A minibinder against a streptococcal 2'-5' RNA ligase family protein

The binder covered a long stretch of the surface of its target, a 2'-5' RNA ligase family protein from Streptococcus. The site ran between target beta strands, over hydrophobic side chains from the sheet and nearby helices, and out onto the surrounding loops. All structures and binding outcomes described here came from computation, and none was measured.

Target sequence: MSDNGLSDYAYEVKNREPHLTLASLEKLDLATIQSIMKKLSVHYAPIKLNISSISSFLGSPIITLNPVKTLELTAFHADLHGKISNYIAPFSAYLPQYWVPHLTLANRVAEDKLASAYFHCLYHCPPISGQLTGIKLIKIGNGQVEDIYEVPLKMV

Starting binder sequence: MRADFVDEIEEALANPGLTDEERAALRFAKTEPDWYSRSRVRARIANPSKAFYYLSAPFRPDPDQ

Co-folded model of the target and the binder:
């Protein structure tokens, strides 16, 4: 929803659903991926996240929120990757051994603004707790982002 | 001065051989920073017509934030 002017940076993500990317699929077998998502849905409750730091990636003008990489988050992510391994590129940045979990707070920050934007976020972004509530299959192509399929994490 | 990967997208858009769909996908990568990190921009440039598929987890902050 609308920009309320509390910050130039989107840590209040009112117009966009905050999210954490779990995997990039090299190949899609929709029926199989949907089946795996349904299996995970009934096996896991929502995954707790705690966020008390921000960061950037080397070579990128980005500011990220950095959840604690808990045993629970790590196990969920590894289990997912174990089930979808046939559909993943060999060196995907989302593989468990390479994955840096993050939510994007601001991307493409101007070079001469990045340091000041980072400083602003550091002292105006409070610690955040919350939950990963589901898994979505997302398609990016043809000039849009499409939600293809979604399951809740609803073990109970 | 613009960010490096925006310049890369503009260079890719200069190709007169792009289809309308490829051009739209590159323009979307230029204007949609939430979904297009640097690596995704480069993947789009390398494969302008390809659909990219991701598994993503929505995050819901606790109510007393």

In the starting model, binder residues F52 to R60 formed a strand that paired with target P18 to L25 on one side and target Q131 to I140 on the other. The binder's helices and a connecting loop lay against target R16, N107, R108 and I140 to V145. A script chose the swaps, making each candidate from the parent sequence, the best design up to that point.

The first candidate was F28Y/L55K. Binder F28, in the second helix, had rested on target G143, Q144 and V145, while L55 pointed from the strand into a pocket of target A23, M37, L80, I135 and L137. The pair was predicted to diminish binding sharply. No reliable pose emerged, though the cost of burying a charged lysine in that greasy pocket was a plausible cause.

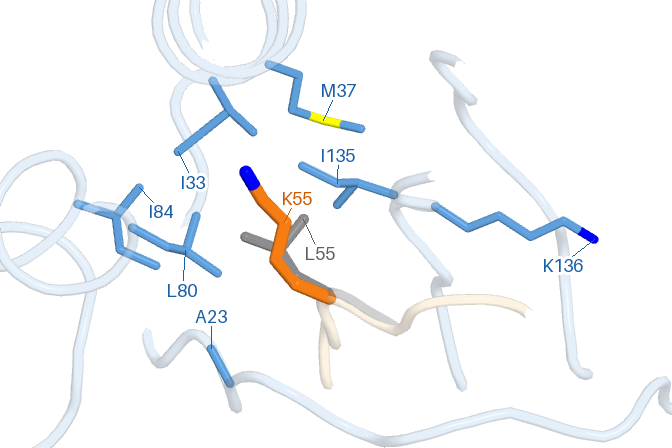
Binder swap L55K, with the old side chain gray, the new one orange and target residues, including M37, L80 and I135, blue. Only one of the repeated predictions is pictured each time, with dashes for its possible hydrogen bonds; the text follows the consensus of the predictions, so the two can differ.

Next came W35G/L55I, changing the same leucine and a loop tryptophan that had lain against target H19, I138, I140 and V145. Predicted binding diminished. The binder shifted, the glycine made no lasting contact, and the isoleucine kept its backbone bonds but packed only against target M37 and L80. Either the missing ring or a poorer fit of the branched isoleucine could have been responsible.

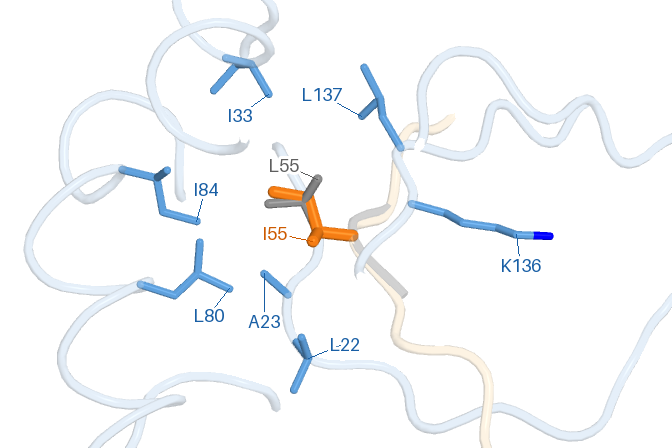
Binder swap L55I among target L22, A23, L80 and L137.

F59M/R60F altered the strand's far end. Binder F59 had filled a second pocket, lined by target P18, L49, I51, L103 and L132, and R60 had hydrogen-bonded to target Q131 and touched T133. Modelled binding was essentially unchanged. Methionine reached much of the same pocket, phenylalanine still touched target T133, and both kept their backbone pairing, which probably mattered more than the lost side-chain bond.

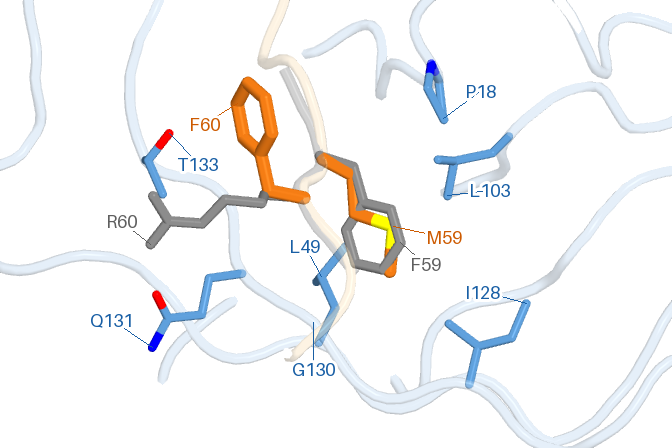
Binder swaps F59M/R60F with target P18, L49, L103, Q131 and T133.

K50E/F59E put glutamate in place of that pocket phenylalanine and of a loop lysine that had only grazed target E26 and I140. The candidate was predicted to bind about as well as the parent sequence. Binder E50 remained peripheral, while E59 kept its backbone bond to target P18 and touched L49 and L103. The contacts did not explain why a charge was tolerated there.

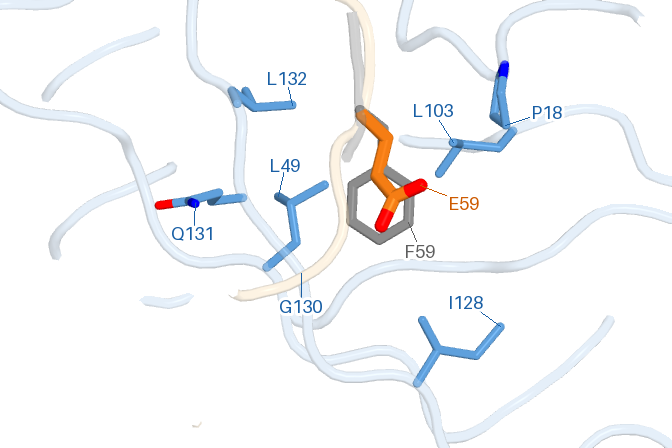
Binder swap F59E beside target P18, L49, L103 and L132.

L55Y exchanged only the strand leucine that sat against target M37 and L80. It left predicted binding about level. The tyrosine reached further, adding target L22, L25, I33 and I84 and a hydrogen bond to the I33 backbone. The pocket apparently had room for a ring, but the extra contacts brought no net advantage.

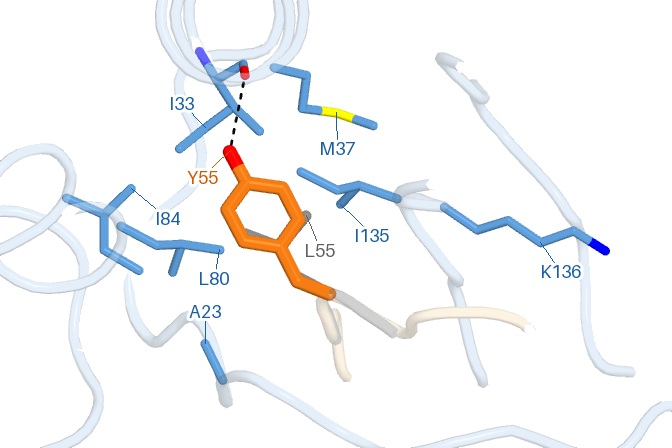
Binder swap L55Y with target I33, M37, L80 and I84.

A29W/A57V enlarged two binder alanines. A29, in the second helix, had bonded through its backbone to target R108, and A57, on the strand, had faced target L22 and L132. Together the swaps were predicted to diminish binding. The tryptophan lay on target I140, and the valine added target L20, G134 and I135, but binder P33 lost its hold on target N107 and R108. That loss may have outweighed the new packing.

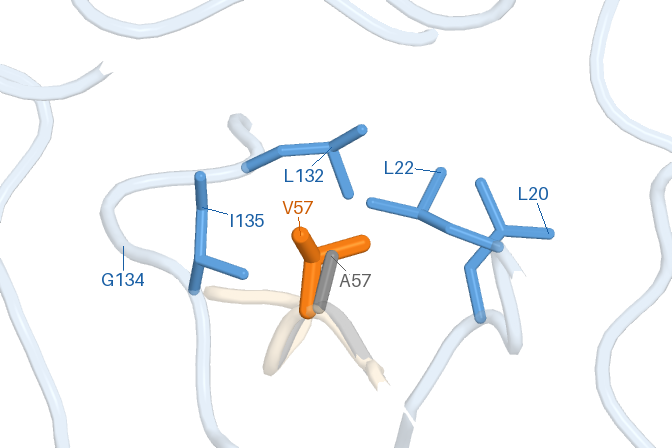
Binder swap A57V near target L20, L22, L132 and I135.

Y36F removed the hydroxyl from a loop tyrosine that had touched target I140 and made backbone bonds to N107 and R108. Computed binding hardly moved. Phenylalanine retained the contacts with target I140 and R108, suggesting that the hydroxyl contributed little in this pose.

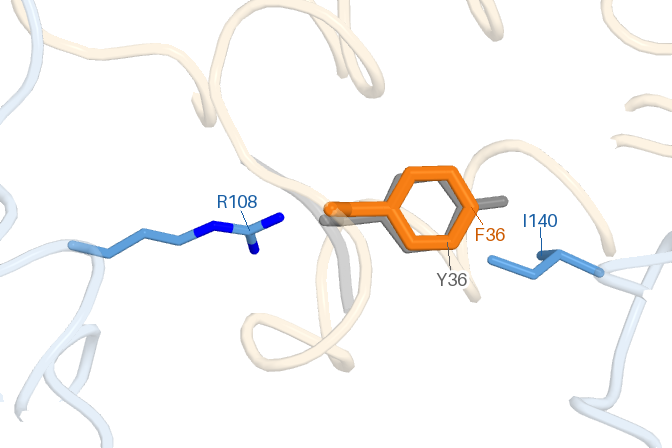
Binder swap Y36F with target R108 and I140.

In I9L/F59V, the old isoleucine had just brushed target R108 from the first helix, and the phenylalanine had occupied the pocket at target L49 and L103. No appreciable change in binding was predicted. Leucine stayed marginal, while valine lost the reach to target I51 and L132 but still paired with P18. This pocket seemed not to need complete filling.

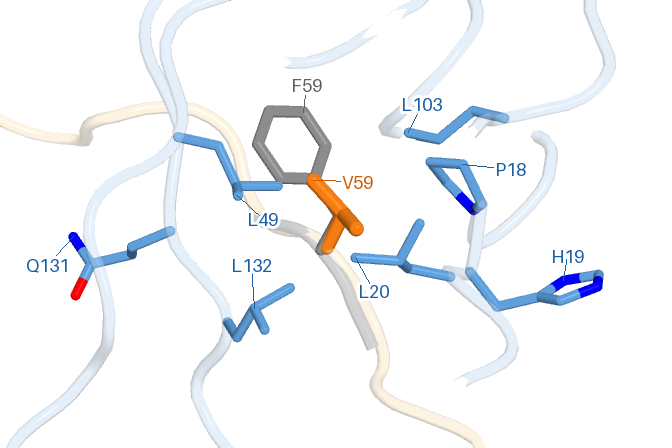
Binder swap F59V beside target P18, H19, L49 and L103.

F28Y/A57R changed the helix residue over target G143 to V145 and the strand alanine facing target L22 and L132. This combination diminished predicted binding. The arginine stretched to target I47 and F76, the tyrosine moved toward target R108 and I140, and binder A29 and K30 lost their bonds to target R108. A buried charge or a displaced helix could have accounted for the decline. Since F28Y allowed a defined pose here, L55K became the likelier culprit in the first candidate.

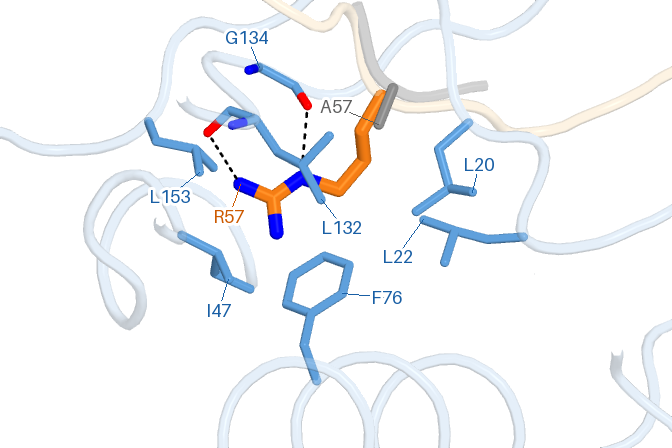
Binder swap A57R among target L22, I47, F76 and L132.

L55R/Q65T replaced the leucine in the target's M37 pocket and the terminal glutamine, which had touched target I128 and hydrogen-bonded to S129. Binding was predicted to diminish greatly, and the binder could not be placed with confidence. The resemblance to L55K pointed to positive charge in that pocket, although neither swap was tested alone.

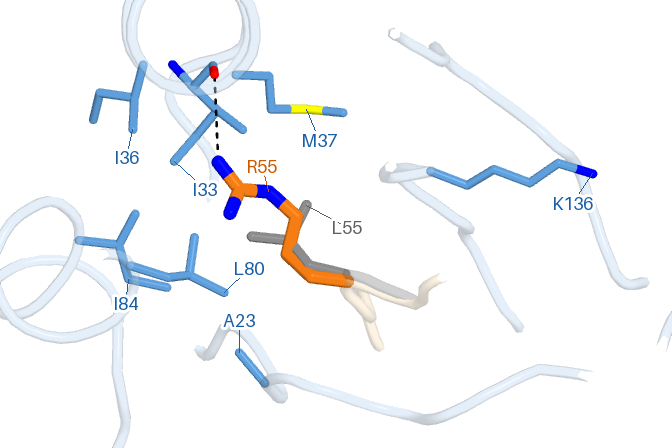
Binder swap L55R with target I33, M37, L80 and I84.

A25E changed a second-helix alanine that had scarcely reached target G143. This swap was predicted to boost binding, and the candidate replaced the starting design as the parent sequence. The glutamate hydrogen-bonded to target S24 and S92 in a shifted pose. Binder T19 now met target I140 and G143, and binder F28 moved to target F91, S92, A93 and Y98. A longer polar side chain probably offered an anchor that alanine could not.

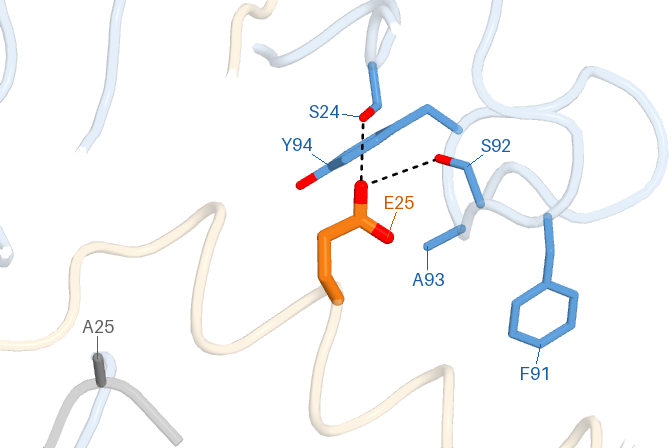
Binder swap A25E near target S24, S92 and Y94, with the old binder superimposed on the new pose.

On that background, F28Q/F59V removed the ring lying on the target's F91 loop and the ring in its L49 pocket. Predicted binding diminished steeply. The pose changed, the glutamine only skimmed target R108, and the valine made the same contacts as in its earlier appearance. Because F59V had been tolerated then, suspicion fell on F28Q, though the parent sequence differed.

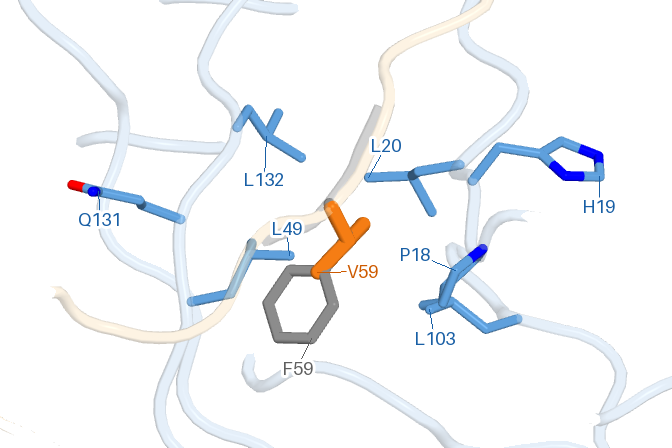
Binder swap F59V with target P18, H19, L49 and L103.

Y54M/Q65S involved a strand tyrosine lying across target S24, Y94, I138 and I140, and the terminal glutamine at target I128 and S129. The swaps were expected to diminish binding. Methionine preserved the strand pairing but lost target Y94, and serine found no stable partner. Either loss might have mattered.

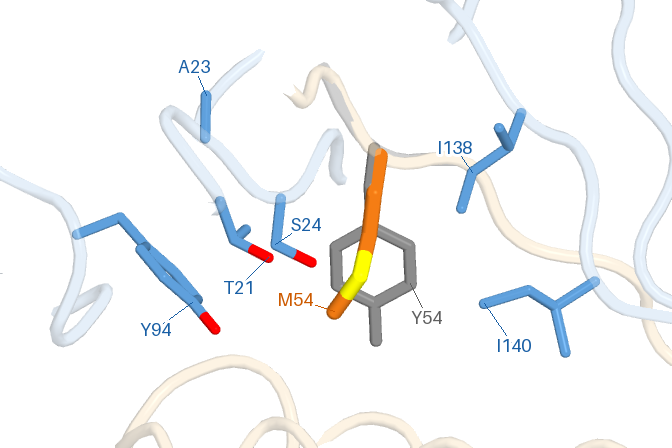
Binder swap Y54M beside target S24, Y94, I138 and I140.

F28R/L55I returned to the phenylalanine on the target's F91 loop and the leucine in its M37 pocket. Modelled binding was diminished. In a rearranged pose, arginine touched target G143, while isoleucine gained target L25 but again lost its packing against A23, I135 and L137. Both positions had plausibly given up useful hydrophobic contact.

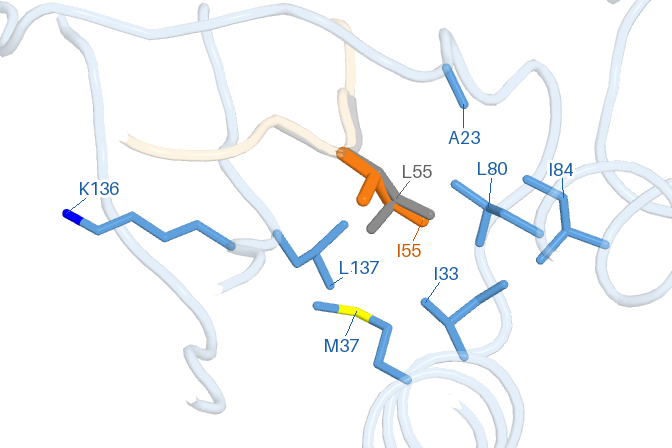
Binder swap L55I among target A23, M37, L80 and L137.

E22T shortened a second-helix glutamate that had leaned on target I140. On its own, it was predicted to diminish binding. Threonine made no persistent contact, and the binder shifted, its T19 and D20 losing their packing against the target. The longer glutamate may have helped hold that helix arrangement.

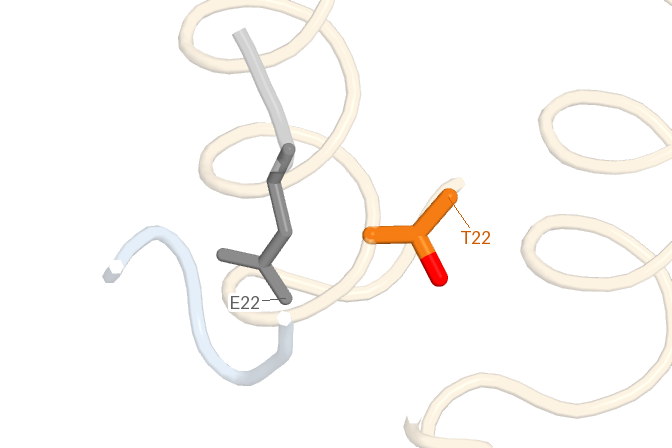
Binder swap E22T, with the old binder superimposed on the new pose and no target residue near enough to draw.

V6L/F59Y paired a first-helix valine that had no regular target contact with the phenylalanine in the target's L49 pocket. A boost in binding was predicted, and both swaps joined A25E in the parent sequence. The pose shifted, bringing binder L6 and F5 against target R108 and binder E25 against target G141. The tyrosine kept most of the pocket contacts and hydrogen-bonded to the target S129 backbone. The gain could have come from either swap or both.

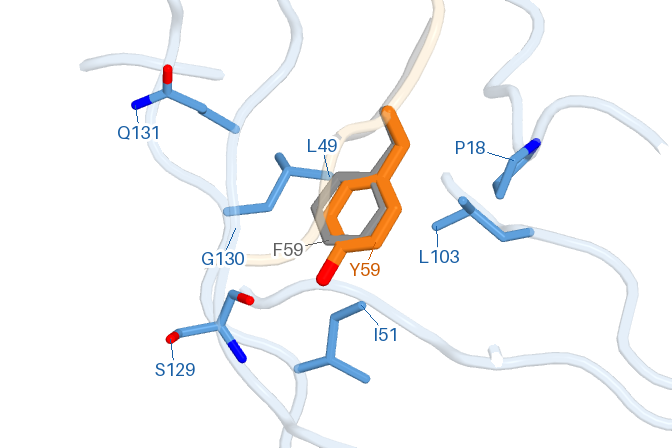
Binder swap F59Y with target P18, L49, L103 and S129.

F5I/A29E changed two helix residues at target R108. Binder F5 had packed against it and target P61, and binder A29 had bonded to it through the backbone. The pair was predicted to boost binding and was carried forward. Neither new residue held a steady contact, but binder F28 gained target I140, binder E32 met target N107, and binder D34 hydrogen-bonded to target Y94. The benefit was presumably indirect, through a resettling of the binder's loop.

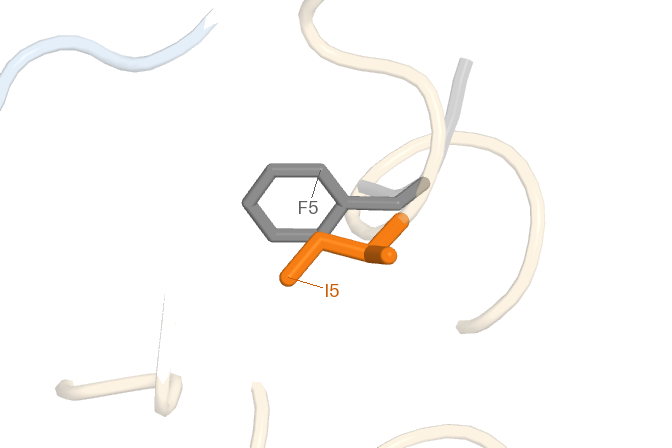
Binder swap F5I, with the old binder overlaid on the new pose and no target residue close enough to show.

K30N/Y53R replaced a helix lysine whose backbone had bonded to target R108 and a strand tyrosine nestled against target L25, L28, L137 and K139. Predicted binding diminished severely. With no trustworthy pose, the cause remained uncertain, but arginine would have been a poor match for a patch of leucines beside a lysine.

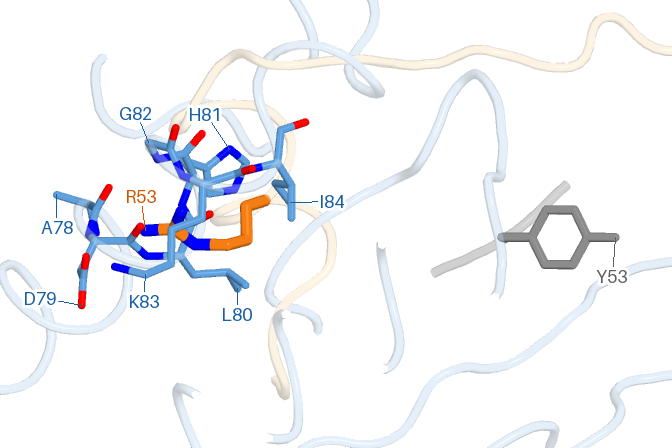
Binder swap Y53R, with the variant overlaid on the earlier design's pose and target A78 to I84 drawn.

The best design overall carried F5I/V6L/A25E/A29E/F59Y. It had a confidently modelled interface and was predicted to bind far better than the starting design.

Final binder sequence: MRADILDEIEEALANPGLTDEERAELRFEKTEPDWYSRSRVRARIANPSKAFYYLSAPYRPDPDQ

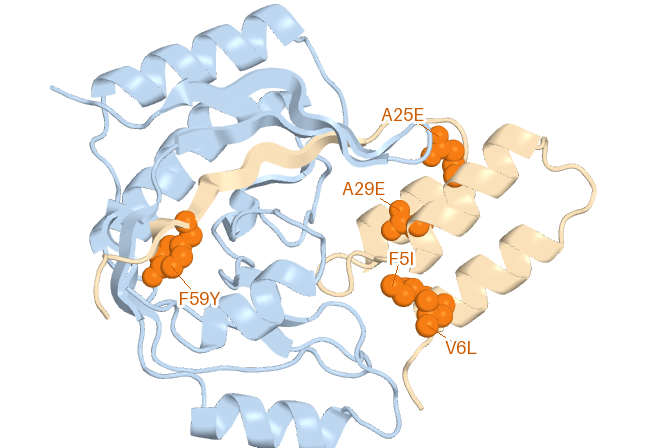
The final complex, with the target pale blue, the binder pale orange and the side chains that differ from the start as orange spheres.

Against this target, the predictions favored a binder strand at positions 52 to 60, paired with the target backbone along both edges. On that strand they favored keeping tyrosines at 53 and 54, leucine or tyrosine at 55, and a small alanine at 57. Position 59 was permissive, although the best design had a tyrosine that combined pocket packing with hydrogen bonds. Beyond the strand, binder D62 and Q65 held target S129.

In the more mobile helical part, the predictions favored glutamate at 25, which finally bonded to the backbone of target N142 and G143, and phenylalanine at 28, over target I140 to V145. In the final model, binder L6 touched target R108, binder W35 sat among target P61, I62 and R108, and binder Y36 among target F57, Y94 and W99. The predictions disfavored threonine at 22 and, on the weaker evidence of paired swaps, positive charge at 53, 55 or 57, beta-branched side chains at 55 or 57, and loss of the rings at 28, 35 or 54.